# Side-chain requirements at a nanobody interface with an S4 RNA-binding domain

The target is the S4 RNA-binding domain of tyrosine–tRNA ligase from *Caldanaerobacter subterraneus* subsp. *tengcongensis*.

Target sequence: RKIVDVLFEAKVIPSKSEGRRLIQQGGLYINDKRVENVDECIKEEMVKENAILVRKGKKEYHRLLV

Starting nanobody (VHH) binder, numbered sequentially along the chain: AVQLQASGGGFVQPGGSLRLSCAASGFTSSLKIMGWFRQAPGKEREFVSAINLNSGYTYYADSVKGRFTISRDNSKNTVYLQMNSLRAEDTATYYCAALKGAILNISNLNRIFYWGQGTQVTVSS

Modelled complex:
Amino acid sequence: RKIVDVLFEAKVIPSKSEGRRLIQQGGLYINDKRVENVDECIKEEMVKENAILVRKGKKEYHRLLV
Amino acid sequence: AVQLQASGGGFVQPGGSLRLSCAASGFTSSLKIMGWFRQAPGKEREFVSAINLNSGYTYYADSVKGRFTISRDNSKNTVYLQMNSLRAEDTATYYCAALKGAILNISNLNRIFYWGQGTQVTVSS
Repeated sequence: RKIVDVLFEAKVIPSKSEGRRLIQQGGLYINDKRVENVDECIKEEMVKENAILVRKGKKEYHRLLV
Repeated sequence: AVQLQASGGGFVQPGGSLRLSCAASGFTSSLKIMGWFRQAPGKEREFVSAINLNSGYTYYADSVKGRFTISRDNSKNTVYLQMNSLRAEDTATYYCAALKGAILNISNLNRIFYWGQGTQVTVSS
């Protein structure tokens, strides 16, 4: 699944378009690693203990149970 | 729609045990995650435990790991929370929650879940 689709389902972003813009601006991180490609999918290494740690910008954290 | 009925709360001394139940009814075949949140007076509602209804994977807040166990009975559309070694800090209204989505964001509790009415758990000497 694409990262933006997961983030939209989890209500981290209000729309997929907003999520794509956030990635293009360098404001989205998974496990503190910047997401650079708007079409990137969730990888197995991103899932730790069946959870994904997402950060928007500097201080907005979301823990997603998957 | 989905209706959730939580039960099993009560009064217990520190070190005691209680078992909460949450029965789901209505359009339950689309539910993917069920879980428990709690709210003490004057505090925000916080995550306690959840279970993925398909995989059986379980999740626990750090404050309850090793003391609470979540389980499911899919034939009854019911999840249980076995609460052992109860402490005064566990005193709260416990709410059952359910999601159709397979992803639960526990860092933003203002998102829409299906919620049950709460059941009171009181741990006091």

The structures and binding effects described here may be plausible, but all are computed predictions and none has been measured.

## Binder position 59 and the CDR3 contacts with the target strand

Predicted affinity for the Y59T variant goes down relative to the parent, meaning the best design so far, which here is the starting sequence. In the parent, Y59 of the binder's CDR2 rests against target N50 and L65 and forms a hydrogen bond to the backbone of target V66. The variant cannot be placed on the target with confidence, so its contacts are unknown. Threonine also has a hydroxyl, but is probably too short to reach the same backbone or cover the same surface.

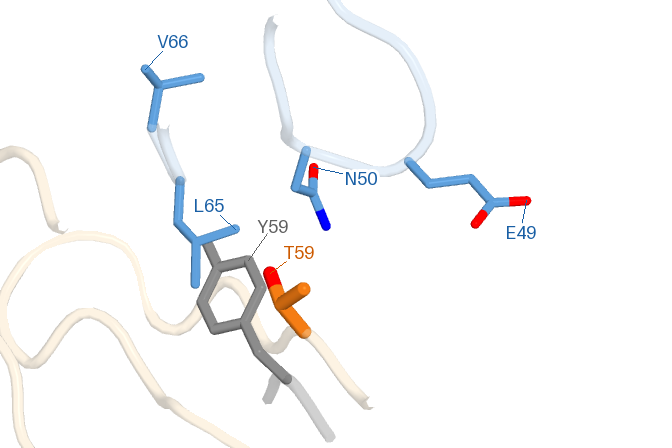
The Y59T swap, with the old side chain in gray, the new one in orange, and target residues E49, N50, L65 and V66 in blue. Dashes in these pictures mark polar contacts in a single prediction; the discussion ignores those that don't recur across predictions.

Engineered into the parent, the I106D swap is predicted to loosen binding greatly. Binder I106, in CDR3, makes a backbone-to-backbone hydrogen bond with R63 in a strand of the target, and it lies against target R63 and L65. No reliable bound structure emerges with aspartate. Although a nearby arginine might seem to invite an acid, the site probably offers mostly hydrocarbon, from the arginine's stem and the leucine, where a carboxylate would be costly to bury.

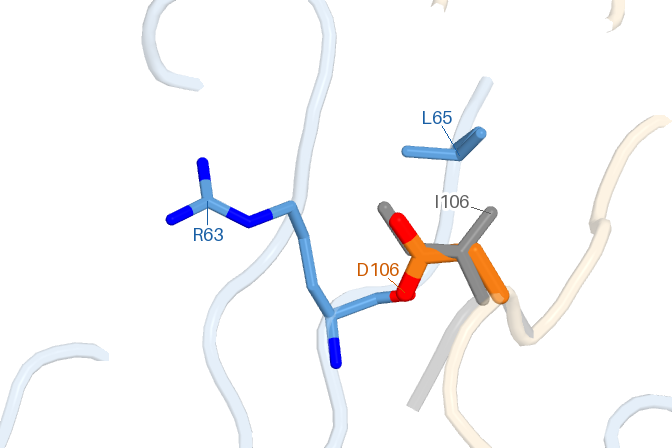
The I106D swap beside target R63 and L65.

The N105V variant shows a large loss of predicted affinity. In the parent's CDR3, N105 hydrogen-bonds to target H62 and to the backbone of target A10, while fitting against target H62 and L64. It thus links a helix of the target to the strand. Valine's side chain cannot form hydrogen bonds, which may explain the loss, though the variant's position on the target is too uncertain to confirm this.

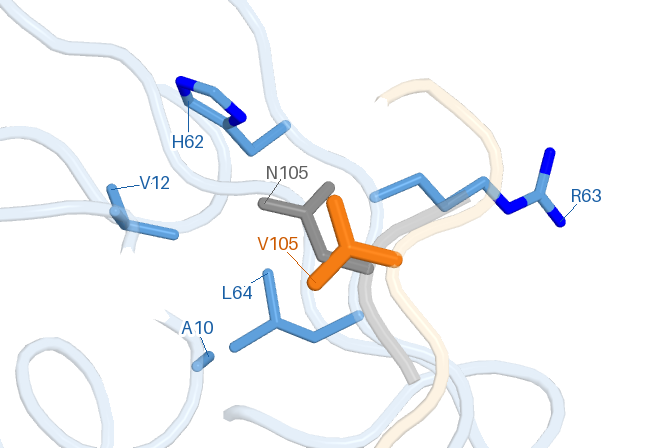
The N105V swap among target A10, V12, H62, R63 and L64.

Carrying I103L, the binder is impaired in predicted binding relative to the parent. Binder I103, also in CDR3, nestles between V6 and E9 of the target helix and L64 and V66 at the target's C-terminal end. Leucine has the same size and a similar nonpolar character, yet yields no dependable model of the complex. The site appears sensitive to shape, since the two residues differ in where the side chain branches.

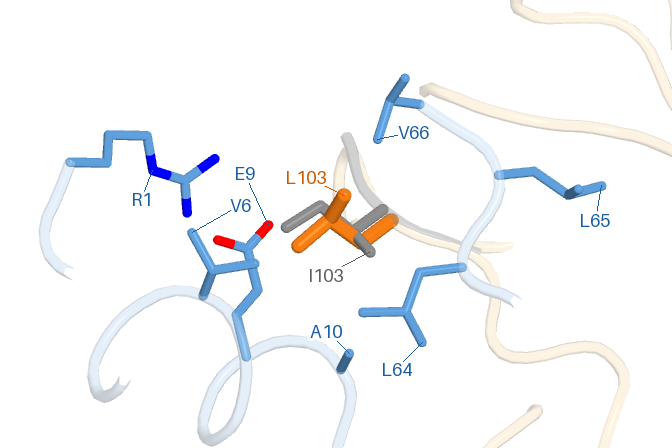
The I103L swap, with target residues including V6, E9, L64 and V66.

Next to the parent, the I103T variant is expected to bind the target less well. Threonine keeps the branching of isoleucine close to the backbone, but it is shorter and partly polar. Its contacts cannot be assigned, although it would plausibly fill less of the space between target V6, L64 and V66 and bring a hydroxyl into largely nonpolar surroundings. Branching alone seems insufficient.

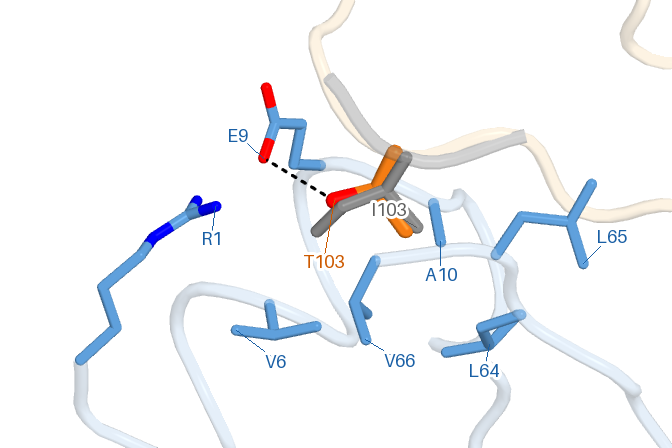
The I103T swap in the neighborhood of target V6, E9, L64 and V66.

## The CDR2 tyrosines and the middle of CDR3

With Y59T's nonpolar counterpart, Y59V, on the binder, predicted binding is down against the parent. Valine might be thought to suit target L65, but it lacks both the ring and the hydroxyl with which tyrosine can meet target N50, L65 and the V66 backbone. The bound arrangement is again unresolved. As threonine and valine both fall short, the likelier problem is their small size, whatever their polarity.

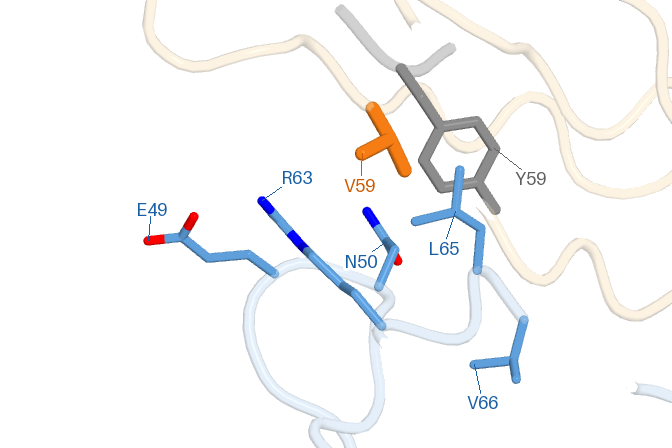
The Y59V swap with target E49, N50, R63, L65 and V66.

Predicted affinity for the Y57N variant stays about the same. The parent's Y57, in CDR2, both touches target N50 and hydrogen-bonds to it. Asparagine keeps the contact but loses the hydrogen bond, while binder Y59 gains a close contact with target V66. Either the lost bond contributes little or the new contact offsets it. The swap is not carried forward.

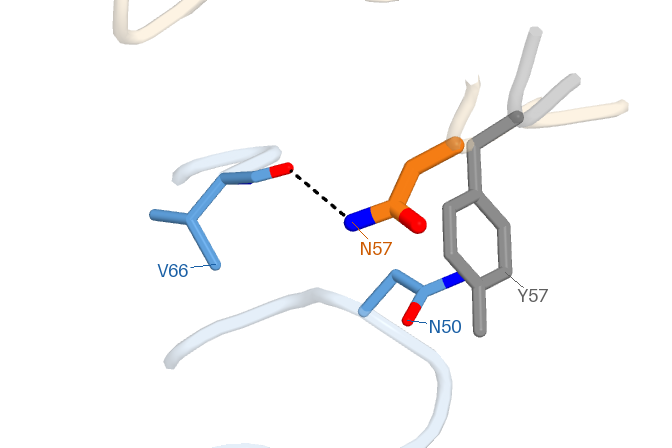
The Y57N swap near target N50 and V66.

Introduced into the parent, I106W sharply weakens modelled binding. Tryptophan is hydrophobic, like the isoleucine that lies against target R63 and L65, but the variant has no well-defined placement on the target. Its bulky rings may hold the chains too far apart for the backbone hydrogen bond to target R63. Read together with I106D, this suggests that the position needs both nonpolar character and moderate size.

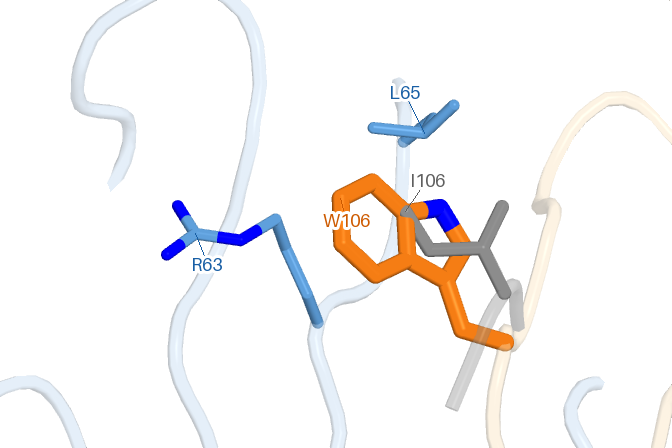
The I106W swap next to target R63 and L65.

The Y57A variant is roughly at parity with the parent in predicted affinity. Alanine gives up the tyrosine's interactions with target N50 and makes no persistent contact of its own, but the backbone of neighboring binder T58 now hydrogen-bonds to that same target residue. The ring at binder position 57 therefore seems dispensable, perhaps because CDR2 can engage this target loop in other ways. The parent keeps Y57.

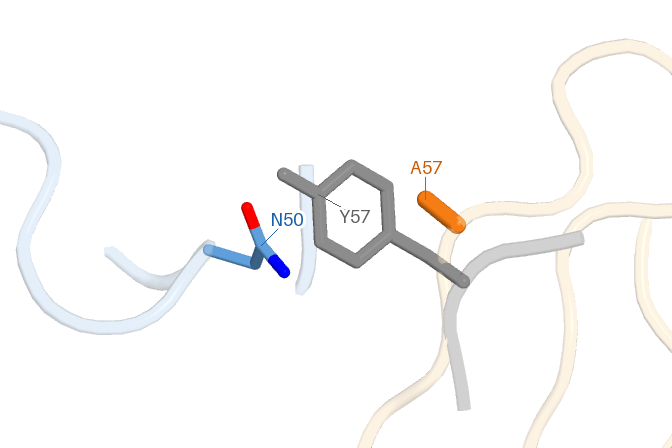
The Y57A swap and target N50.

With N105I, the binder is severely impaired in computed binding compared with the parent. Isoleucine offers more nonpolar surface than valine for target L64, yet its side chain is equally unable to replace asparagine's hydrogen bonds to target H62 and the A10 backbone. No trustworthy complex is obtained. Added hydrocarbon is apparently a poor substitute for these polar links.

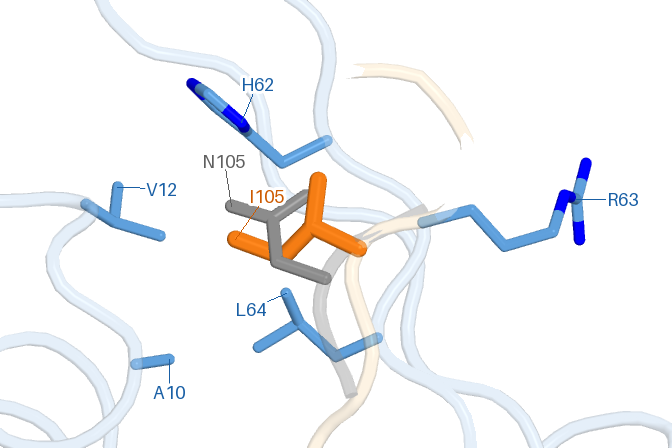
The N105I swap, shown with target A10, V12, H62, R63 and L64.

Compared with the parent, the I103Y variant is predicted to bind worse. Where the tyrosine would sit is uncertain, but a long, flat ring is probably hard to accommodate in the space that isoleucine occupies among target V6, E9, L64 and V66. A larger residue, a smaller one and an isomer all fare worse here, which points to a close steric fit.

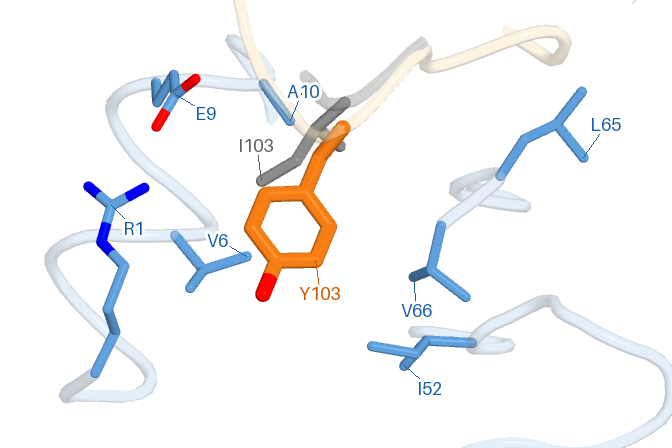
The I103Y swap, with target residues including V6, E9, A10, I52 and V66.

Placing S107F on the binder lowers predicted binding relative to the parent. In CDR3, S107 sits against target H62 and hydrogen-bonds to the backbone of target R63. Phenylalanine removes the hydroxyl and adds considerable bulk close to the target strand. Either change could be responsible, and without a credible bound structure the two cannot be separated.

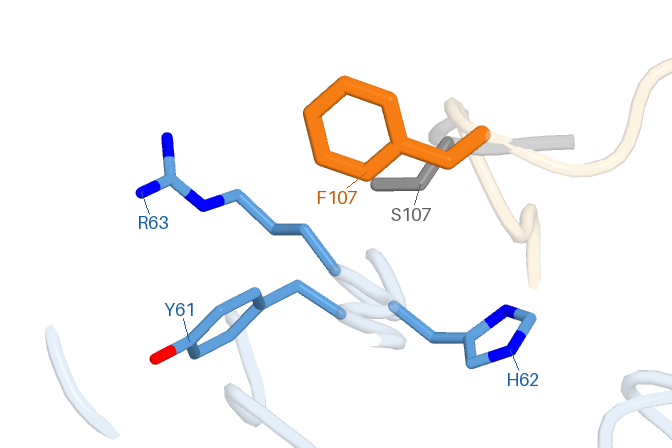
The S107F swap alongside target Y61, H62 and R63.

## CDR3 and the end of the target helix

Predicted affinity for the G101S variant goes up. Glycine at binder position 101 only grazes target E9, whereas serine lies against this helix residue and forms a hydrogen bond with it. A small hydroxyl donor is a natural partner for glutamate, and it probably adds the interaction without crowding the rest of CDR3. The G101S variant becomes the parent.

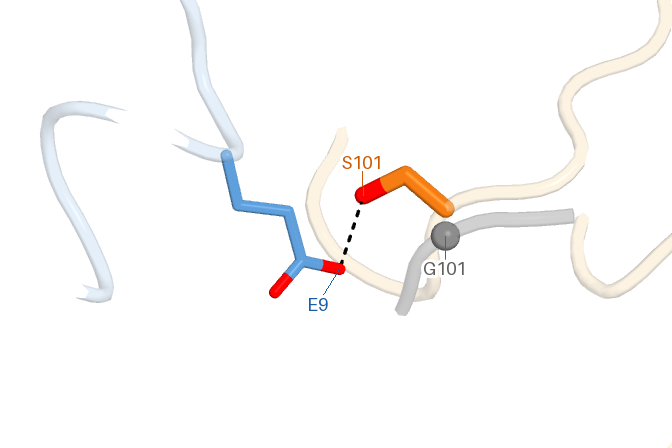
The G101S swap beside target E9.

Built into this new parent, N105S is predicted to loosen binding substantially. Unlike valine and isoleucine, serine can form hydrogen bonds, but this variant also lacks a convincing fit to the target. It is probably too short to span target H62 and the A10 backbone as the asparagine amide does. The three replacements together suggest that the position depends on both reach and hydrogen-bond geometry, and N105 is retained.

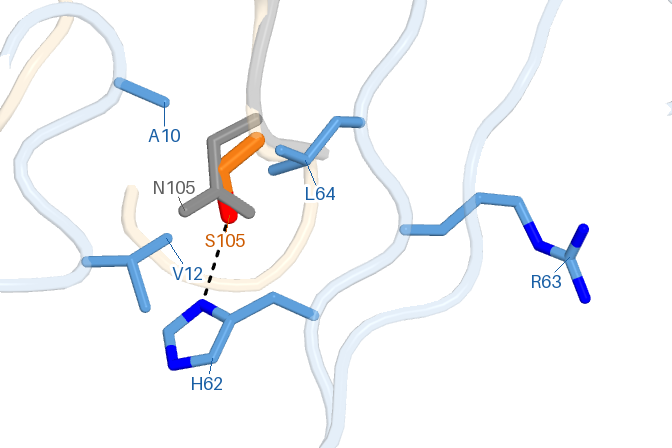
The N105S swap amid target A10, V12, H62, R63 and L64.

The R111A variant brings a large gain in predicted affinity. Binder R111, in CDR3, lies against K11 in the loop just beyond the target helix, and alanine preserves that contact without the positive charge. Elsewhere, binder N108 gains a hydrogen bond to the backbone of target K11, and binder N105 settles against target A10, while binder I103 loses its contact with A10.

A reasonable inference is that removing a long cationic side chain beside a lysine relieves repulsion or crowding and lets the loop seat more favorably. This swap alone does not distinguish charge from size. The parent is now G101S+R111A.

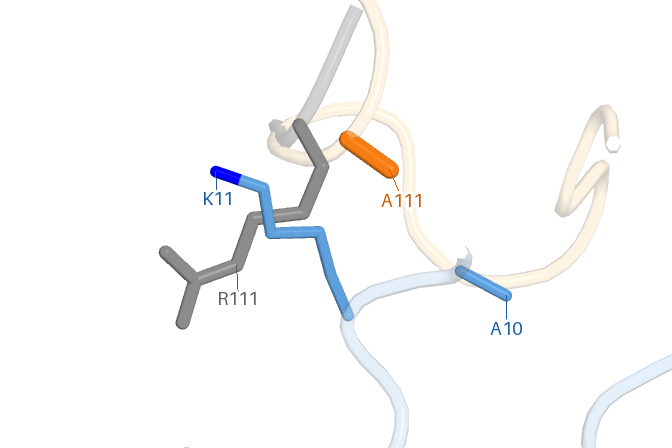
The R111A swap with target A10 and K11.

Carrying S101R, the binder has weaker predicted binding than the parent. Arginine still rests against target E9, but serine's hydrogen bond is replaced by one to the E9 backbone, and the new positive charge lies close to target K11. No salt bridge with the glutamate appears. Repulsion from the lysine may contribute to the loss, in keeping with the result at binder position 111.

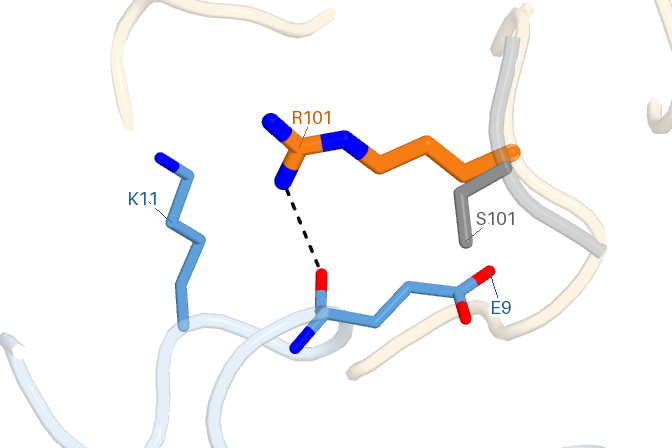
The S101R swap near target E9 and K11.

Set beside the parent, the S101A variant binds less well in the prediction. Alanine remains in contact with target E9 but makes no hydrogen bond to it. Because the swap removes only the hydroxyl, it supports the view that serine's advantage comes from that bond, which arginine also fails to reproduce. The parent keeps S101.

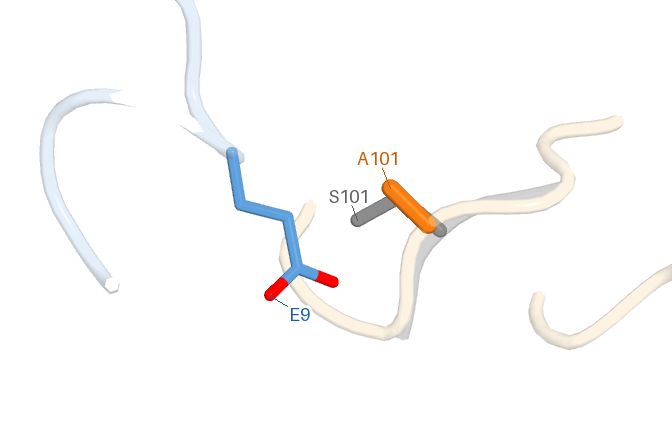
The S101A swap and target E9.

## The periphery of the interface

With F113D on the binder, predicted binding is up against the parent. Neither phenylalanine nor aspartate at this position, late in CDR3, makes a lasting contact with the target, so the contacts do not explain the gain. An effect on loop conformation is conceivable, as is a more favorable overall charge opposite a target rich in lysine and arginine, but both are conjecture. The swap is carried forward.

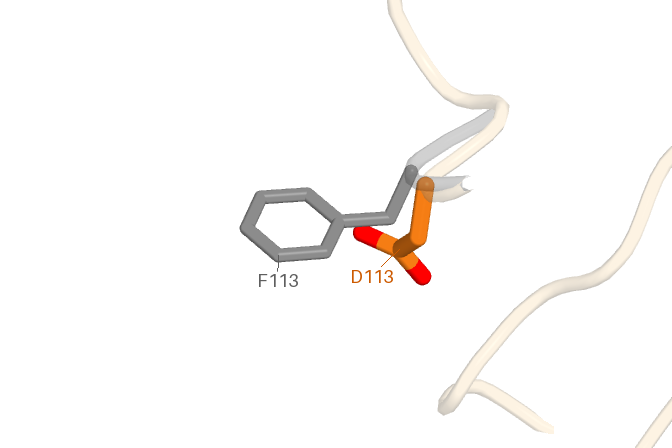
The F113D swap, with no target residue near enough to be drawn.

## The interface as a whole

The best design overall is G101S+R111A+F113D, which is predicted to bind far better than the starting nanobody and has a confidently modelled interface.

Final sequence: AVQLQASGGGFVQPGGSLRLSCAASGFTSSLKIMGWFRQAPGKEREFVSAINLNSGYTYYADSVKGRFTISRDNSKNTVYLQMNSLRAEDTATYYCAALKSAILNISNLNAIDYWGQGTQVTVSS

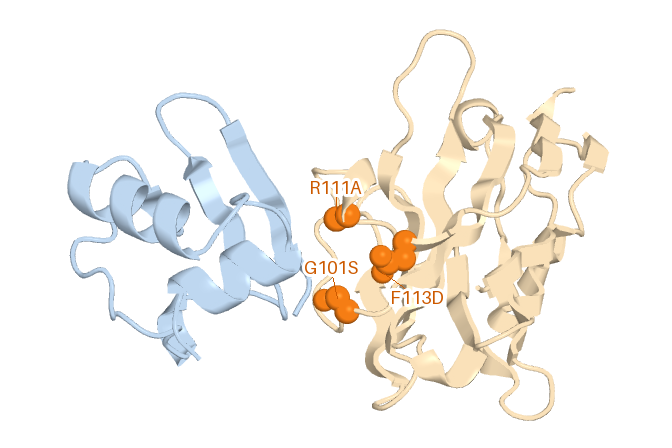
The whole final complex, with the target in pale blue, the binder in pale orange, and the side chains changed by G101S+R111A+F113D as orange spheres.

The predictions favor a binder whose CDR3 runs along the target strand, with binder L104 and I106 pairing backbone to backbone with target L65 and R63. This segment appears to carry the interface, and the largest predicted losses fall at binder positions 105 and 106. The first favors asparagine, which bridges the target's helix and strand, and the second favors the moderate nonpolar bulk of isoleucine over an acid or a large ring. On either side, binder position 103 prefers isoleucine even to leucine, and position 107 prefers a small serine to phenylalanine.

In the binder's CDR2, the predictions favor the reach of tyrosine at position 59, whereas position 57 tolerates smaller residues. The framework also takes part in the final model, where binder F47 touches target L65 and binder K65 forms a salt bridge with target E49, although no variant tests either contact.

Near target E9 and K11, the favored binder residues are small: a hydrogen-bonding serine at position 101 and an uncharged alanine at 111. Aspartate is preferred to phenylalanine at binder position 113, for reasons that remain unclear. The changes to avoid, according to the predictions, are positive charge near target K11, bulky rings in place of the close-fitting CDR3 residues, short side chains at binder position 59, and loss of the amide at binder position 105.